The target is the HK97 gp10 family phage protein from Acinetobacter, and the binder is a minibinder.

Target sequence: MSWKGYKPTQFALDVIEESEEHVKKIAGVGLQSVVAGSPVMDGAYRGNHRISINEEDHTFDENIKDLGGQSTIAKESAKIVRFKLGDKLYIQNNAPYAIRLENGWSDQAPNGVYSIAFMNMRNVK
Starting binder, the first incumbent: MAEELKEKAVEKILDHLIIEYITSDKPDDDGYDYSKFIISNDLKESLKIIKDGVPLLIEFLKQ

The two are predicted to dock like this:
């Protein structure tokens, strides 16, 4: 009986890798969704979405502004690459007005920002 | 097939994935809130799923 070049150790590694890649995909959809769904304003909200692993990032810096969102996506997406099974991955925005935006105070996000992203993340196949 | 066994194991691990949406009604002393997601999985359960898949793979390859 031969393994046909597919070993049990490779099976375990493949399962881990594919599971990790799927979680990274979910996180990427979440990040993209919160950035794209952010009210534009001065760019501070959009610039303050944070990804972190195993340790929350409670920072908010009103001087970090990203009107287009591309810098935020690039910076925070790089953090997703380090995800491993067993990690806790956080996506958060600590702006003092975050709840007001979630309640539809801006016409640009009448249904919130993180609420919409959560629905998008749950639909990732 | 070996690919099918791998896909089933991945599916089981992802079925145990937890995505939590959390808001804070009572931010710290500055009176603000936050919104966040927590994505996590049970590593012990994930390793068990992988471990249980190995005998199935071995039996499949014998046929």

Every structure and every change in binding described here was computed by a structure prediction model; nothing was measured in the lab.

## Mutant 1: D33P

With D33P in place, the binder was predicted to outperform the incumbent. Binder residue 33 sits in the loop leading into the second strand. D33 had packed against the target's I99, while P33 rested on the target's P96. In helix 2, the binder's I58 also picked up the target's P8. Removing a charge from beside nonpolar target residues probably helped. P33 was carried forward.

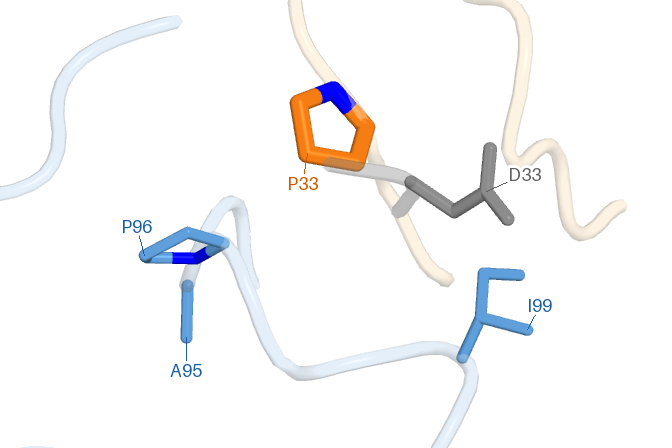
D33P, with the old side chain in gray, the new one in orange and target residues A95, P96 and I99 in blue. Throughout, dashed lines are the polar contacts of just the one model drawn; the text goes by what most predictions agree on, which may be fewer bonds.

## Mutant 2: K6S, L43R and S46T

With K6S, L43R and S46T in place, predicted binding was about the same as for the incumbent. On helix 1, K6 had formed a salt bridge with the target's E18 and packed on F11, D14 and V15; S6 kept only F11. On helix 2, L43 had packed on the target's L85 and G86, whereas R43 touched G86 alone and hydrogen-bonded to its backbone through the side chain. T46 made firmer contact with L85 than S46 had. The losses at position 6 may have been offset on helix 2, but the three effects cannot be separated. The incumbent stayed.

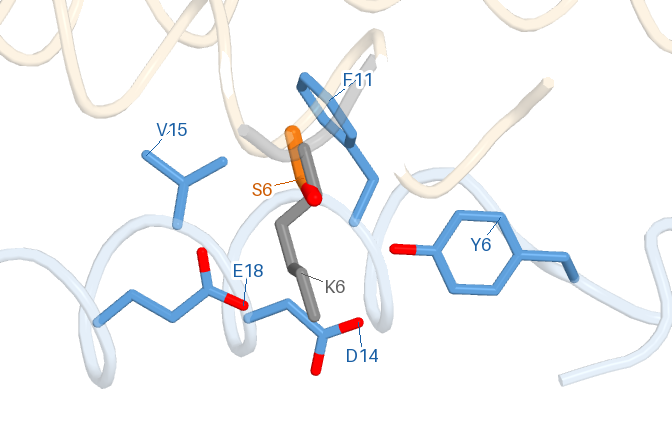
K6S, shown with target residues Y6, F11, D14, V15 and E18.

## Mutant 3: V10H

In this binder, V10H was predicted to reduce binding. V10, midway along helix 1, had packed on the target's V15 and E18. H10 kept E18, lost V15, and gained S19 and H22, with a hydrogen bond to S19. Nearby, the binder's K6 moved its salt bridge from E18 to D14, and I58 let go of P8. Polar histidine was probably a poorer partner for V15 than valine, and the new hydrogen bond did not make up for it. V10 was kept.

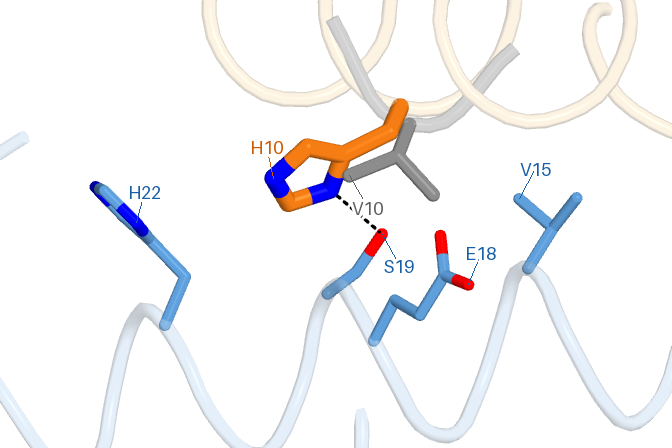
V10H, shown with target residues V15, E18, S19 and H22.

## Mutant 4: L61Y

With L61Y in place, the binder was predicted to match the incumbent. Position 61 lies near the end of helix 2, where L61 only grazed the target's W3 and Y6. Y61 packed on W3, G5 and Y6, and its side chain hydrogen-bonded to the backbone of Y6. The contacts do not explain why this larger footprint brought no gain. L61 was kept.

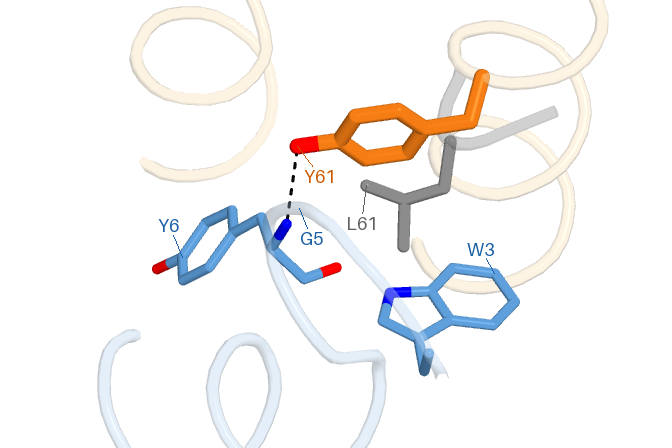
L61Y, shown with target residues W3, G5 and Y6.

## Mutant 5: I13H, L57M and I58L

With I13H, L57M and I58L in place, binding was predicted to be far weaker than for the incumbent. On helix 1, I13 had lightly touched the target's V15, S19 and L85. On helix 2, L57 had packed on Y6 and F11, and I58 on P8. The model could not place the mutant on the target with confidence, so there were no new contacts to compare and no way to say which replacement did the damage. All three were dropped.

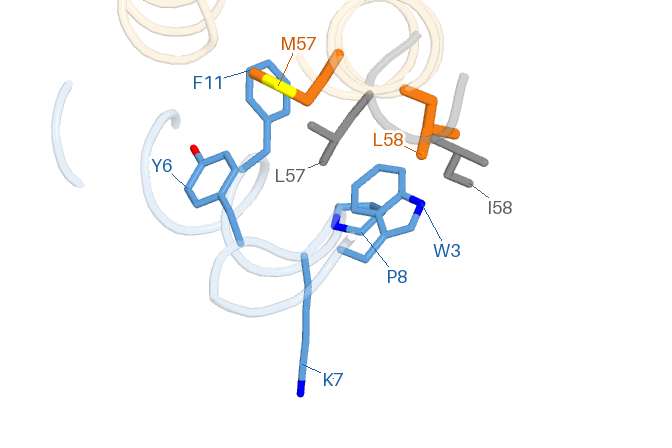
L57M and I58L, shown with target residues W3, Y6, K7, P8 and F11.

## Mutant 6: L61A

In this binder, L61A was predicted to leave binding unaltered. A61 had no steady contact with the target, where L61 had only grazed W3 and Y6. Beside it, the binder's L57 took up the contact with P8 that I58 gave up. Alanine is probably too small to reach the target here, and little seems to have depended on that reach. L61 was kept.

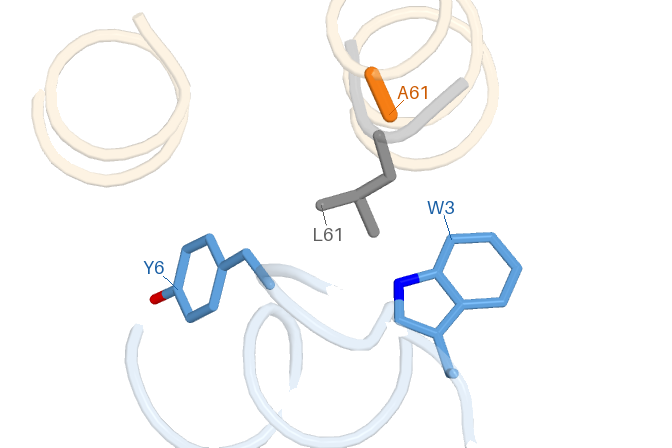
L61A, shown with target residues W3 and Y6.

## Mutant 7: K6L, S35R and L43R

With K6L, S35R and L43R in place, the binder was predicted to underperform the incumbent. L6 still packed on the target's D14, V15 and E18 but lost F11 and the salt bridge to E18. In strand 2, S35 had paired backbone to backbone with N93 and packed on Y114; R35 lost that pairing while touching I99, E102 and Y114. R43 exchanged packing on L85 and G86 for a side-chain hydrogen bond to the backbone of L85. Mutant 2 had also lost the salt bridge and carried L43R without a drop, so S35R is the likeliest culprit, though this is unproven. None was carried forward.

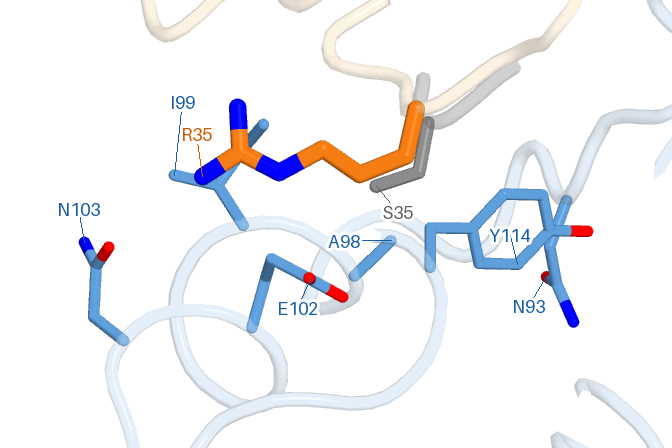
S35R, shown with target residues N93, A98, I99, E102, N103 and Y114.

## Mutant 8: F37I

With F37I in place, predicted binding was stronger than for the incumbent. Position 37 is in the middle of strand 2. Both residues paired through their backbone with the target's I91 and packed on Y114, A117, F118 and M121; only F37 also packed its side chain on I91. With I37, the binder's Y21 and S35 both gained E102, and I39 gained V23. The smaller isoleucine probably fits this nonpolar patch more comfortably. I37 joined P33 in the new incumbent.

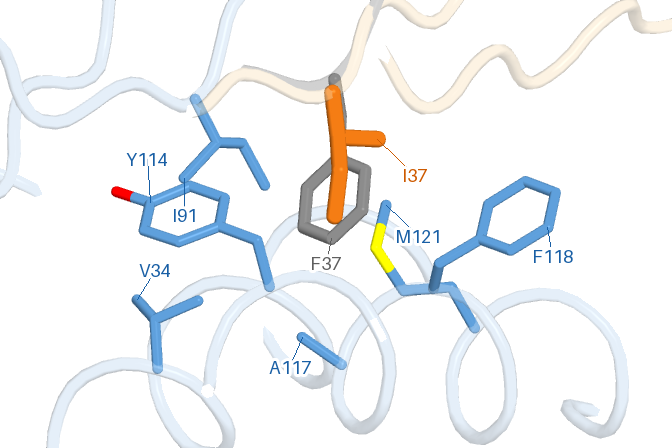
F37I, shown with target residues V34, I91, Y114, A117, F118 and M121.

## Mutant 9: P33Q

In this binder, P33Q was predicted not to alter binding. P33 by now only brushed the target's N94, A95 and P96, while Q33 packed on I99. Elsewhere the binder lost three contacts: S35 with E102, I39 with V23 and S40 with K88. Those losses might have suggested a weaker binder, and the contacts do not explain the even result. P33 was kept.

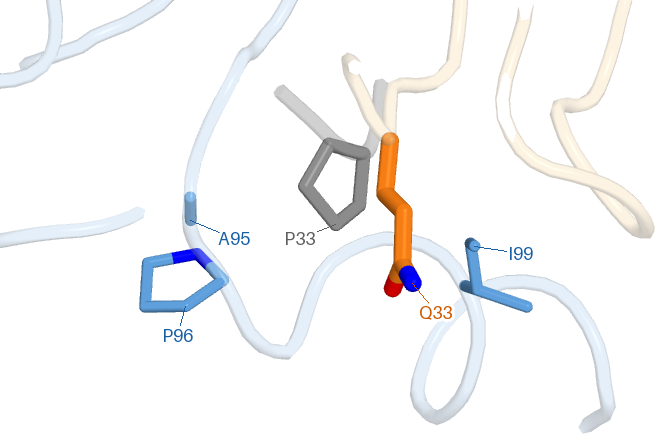
P33Q, shown with target residues A95, P96 and I99.

## Mutant 10: L5I, Y21L and T23S

With L5I, Y21L and T23S in place, the binder was predicted to match the incumbent. On helix 1, I5 packed on the target's F11, which L5 had only grazed. In strand 1, L21 kept Y114, S115 and F118 but lost Y21's hydrogen bond to E102, and S23 held I99 more loosely than T23. The binder's V54 gained F11, while S35 lost E102 and F60 lost W3. Extra nonpolar contact at F11 may have balanced the losses at E102. The incumbent stayed.

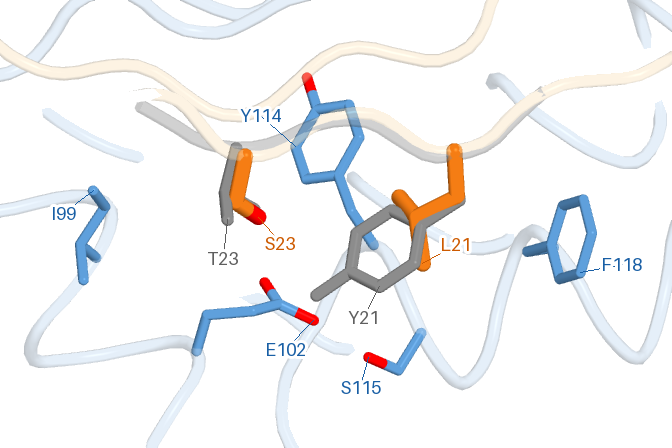
Y21L and T23S, shown with target residues I99, E102, Y114, S115 and F118.

## Mutant 11: I19L, I37V and I39Y

With I19L, I37V and I39Y in place, binding was predicted to be far weaker than for the incumbent. L19, in strand 1, kept the target's F118 and added M121 and R122. In strand 2, V37 kept its backbone pairing with I91 but lost Y114 and A117. Y39 kept its pairing with L89 and its contact with V23, lost A27 and M121, and gained F83. Changes of size at 37 and 39 probably disturbed the nonpolar packing, but their shares are unknown. All three were dropped.

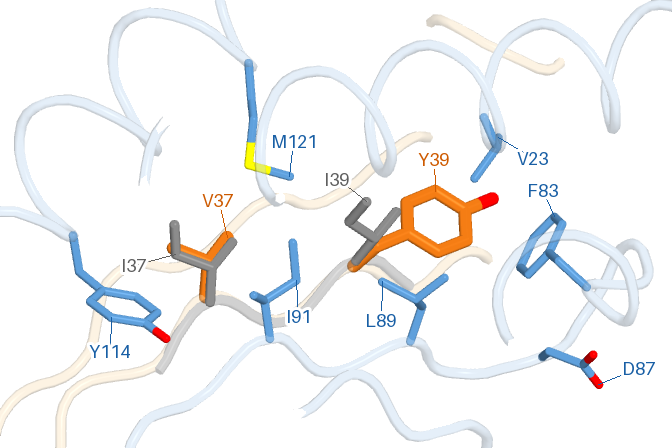
I37V and I39Y, shown with target residues V23, F83, D87, L89, I91, Y114 and M121.

## Mutant 12: I37Y

In this binder, I37Y was predicted to reduce binding greatly. Y37 kept the backbone pairing with the target's I91, and its side chain hydrogen-bonded to the backbone of Y114 and F118. It lost A117, however, and the binder's Y21 and I39 lost E102 and V23. A bulky side chain with a polar hydroxyl probably suits this patch poorly, even with hydrogen bonds available. I37 was kept.

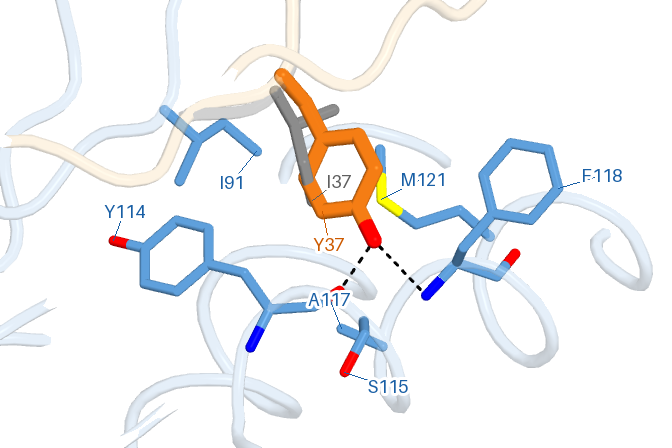
I37Y, shown with target residues I91, Y114, S115, A117, F118 and M121.

## Mutant 13: Y21K, P33L and S35I

With Y21K, P33L and S35I in place, the binder was predicted to match the incumbent. K21 exchanged the hydrogen bond to the target's E102 for one to S115, still packing on Y114, S115 and F118. L33 packed on I99. I35 kept the backbone pairing with N93 and the contacts with E102 and Y114. The binder's I39 also gained I26. Gains and losses may have cancelled, but the set does not show how. The incumbent stayed.

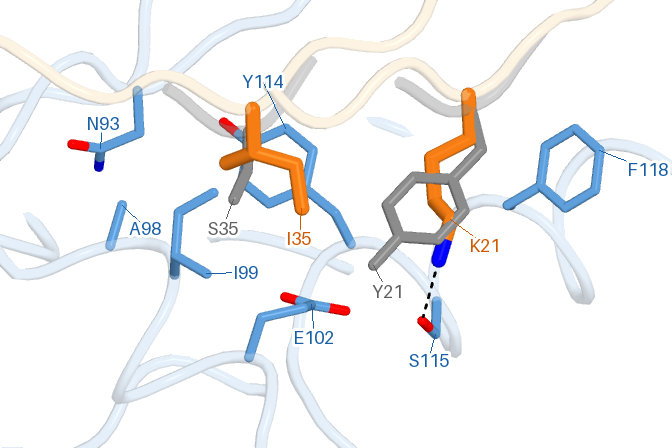
S35I and Y21K, shown with target residues N93, A98, I99, E102, Y114, S115 and F118.

## Mutant 14: V10D, T23L and I37Y

With V10D, T23L and I37Y in place, binding was predicted to be far weaker than for the incumbent. The model gave no trustworthy placement, so the fate of the old contacts is unknown: V10 with the target's V15 and E18, T23 with I99, and I37 with its nonpolar patch. I37Y alone had already cost as much in mutant 12 and may account for the result; V10D and T23L remain unjudged. None was carried forward.

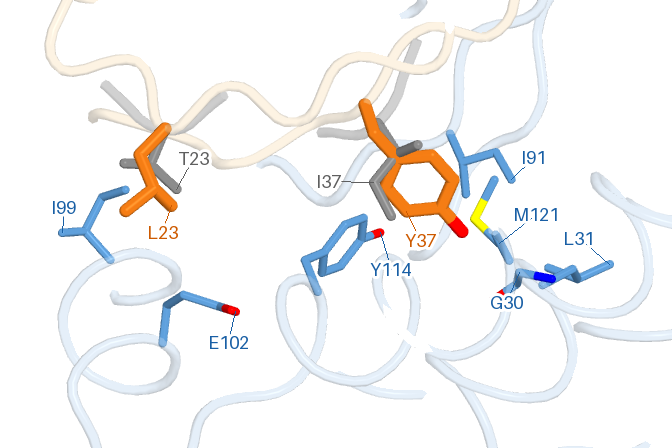
I37Y and T23L, shown with target residues G30, L31, I91, I99, E102, Y114 and M121.

## Mutant 15: V10I, S35I and G53F

In this binder, V10I, S35I and G53F together were predicted to boost binding. I10 kept V10's contacts with the target's V15 and E18. I35 kept the backbone pairing with N93 and packed on N93 as well as E102 and Y114. On helix 2, F53 packed on F11, which G53 had barely met, and the binder's I50 reached F11 too. K6 lost D14 and L43 lost G86, while E3 no longer sat close to the like-charged E18. Added nonpolar surface probably helped, but the credit cannot be divided. All three joined P33 and I37 in the new incumbent.

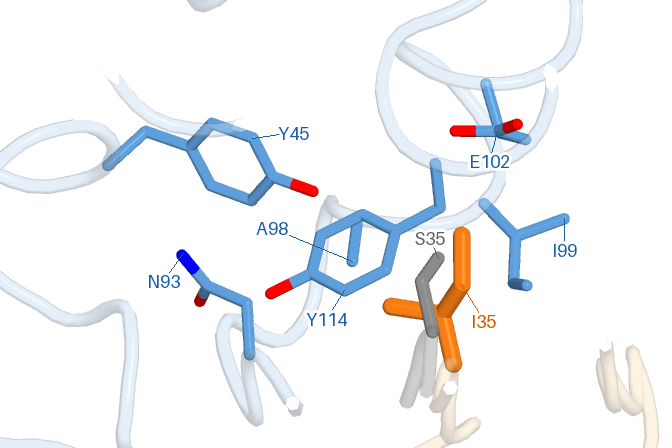
S35I, shown with target residues Y45, N93, A98, I99, E102 and Y114.

## Mutant 16: K26E

With K26E in place, the binder was predicted to match the incumbent. Position 26 is in a loop, and neither K26 nor E26 had steady contact with the target. Reversing a charge probably matters little so far from the interface. K26 was kept.

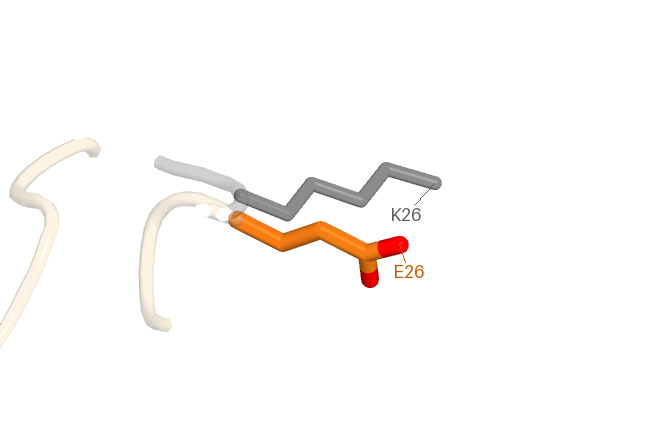
K26E, with no target residue close enough to be drawn.

## Mutant 17: I37K

With I37K in place, binding was predicted to be far weaker than for the incumbent. K37 kept the backbone pairing with the target's I91, and its side chain hydrogen-bonded to the backbone of Y114. Of the old packing, only F118 remained; Y114, A117 and M121 were lost. The binder's I38 also lost K88, and N41 its hydrogen bond to G86. A positive charge is probably costly in this nonpolar patch. I37 was kept.

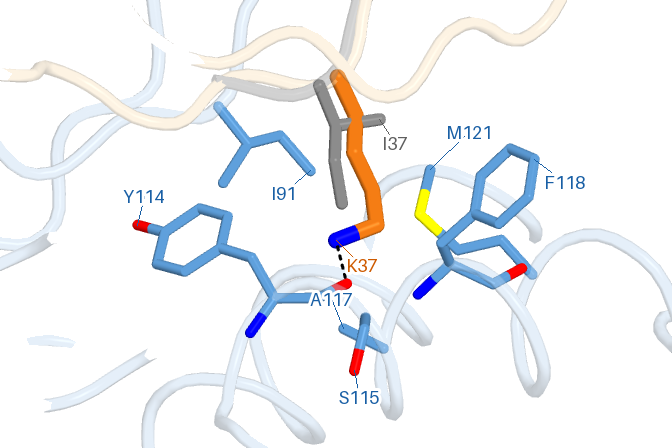
I37K, shown with target residues I91, Y114, S115, A117, F118 and M121.

## The best design

The best design was mutant 15, carrying D33P, F37I, V10I, S35I and G53F. Its predicted binding was far stronger than the starting design's.

Final binder: MAEELKEKAIEKILDHLIIEYITSDKPDDDGYPYIKIIISNDLKESLKIIKDFVPLLIEFLKQ

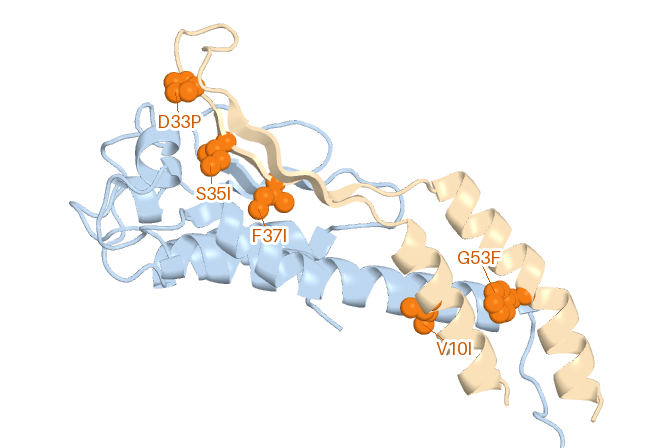
The whole final complex, with the target in pale blue, the binder in pale orange and the side chains that differ from the start as orange spheres.

## What this target wants from a binder

The predictions favor a binder whose second strand pairs with the target's L89, I91 and N93 while its side chains cover a nonpolar patch. Position 37 is the most clearly tested: isoleucine suited Y114, A117, F118 and M121 better than phenylalanine, and tyrosine or lysine was far worse. Backbone pairing with I91 survived those failures, so pairing alone is not enough. Position 39 also looks like a place for a medium-sized nonpolar side chain, though I39Y was tried only in company. At 35, isoleucine kept the pairing with N93; arginine lost it, in a weaker combination.

On the helices, position 10 favors an aliphatic residue against V15, and histidine was worse. F53 offers an aromatic partner for F11, although its benefit was never isolated. K6 makes a sensible salt bridge with E18, but losing it was not always costly.

At 33, proline was better than aspartate, and glutamine did as well as proline, so an uncharged residue seems sufficient. Positions 61 and 26 tolerated every change tried and are poor places to look for gains. Above all, the predictions advise against placing polar, charged or bulky groups in the central patch for the sake of an extra hydrogen bond.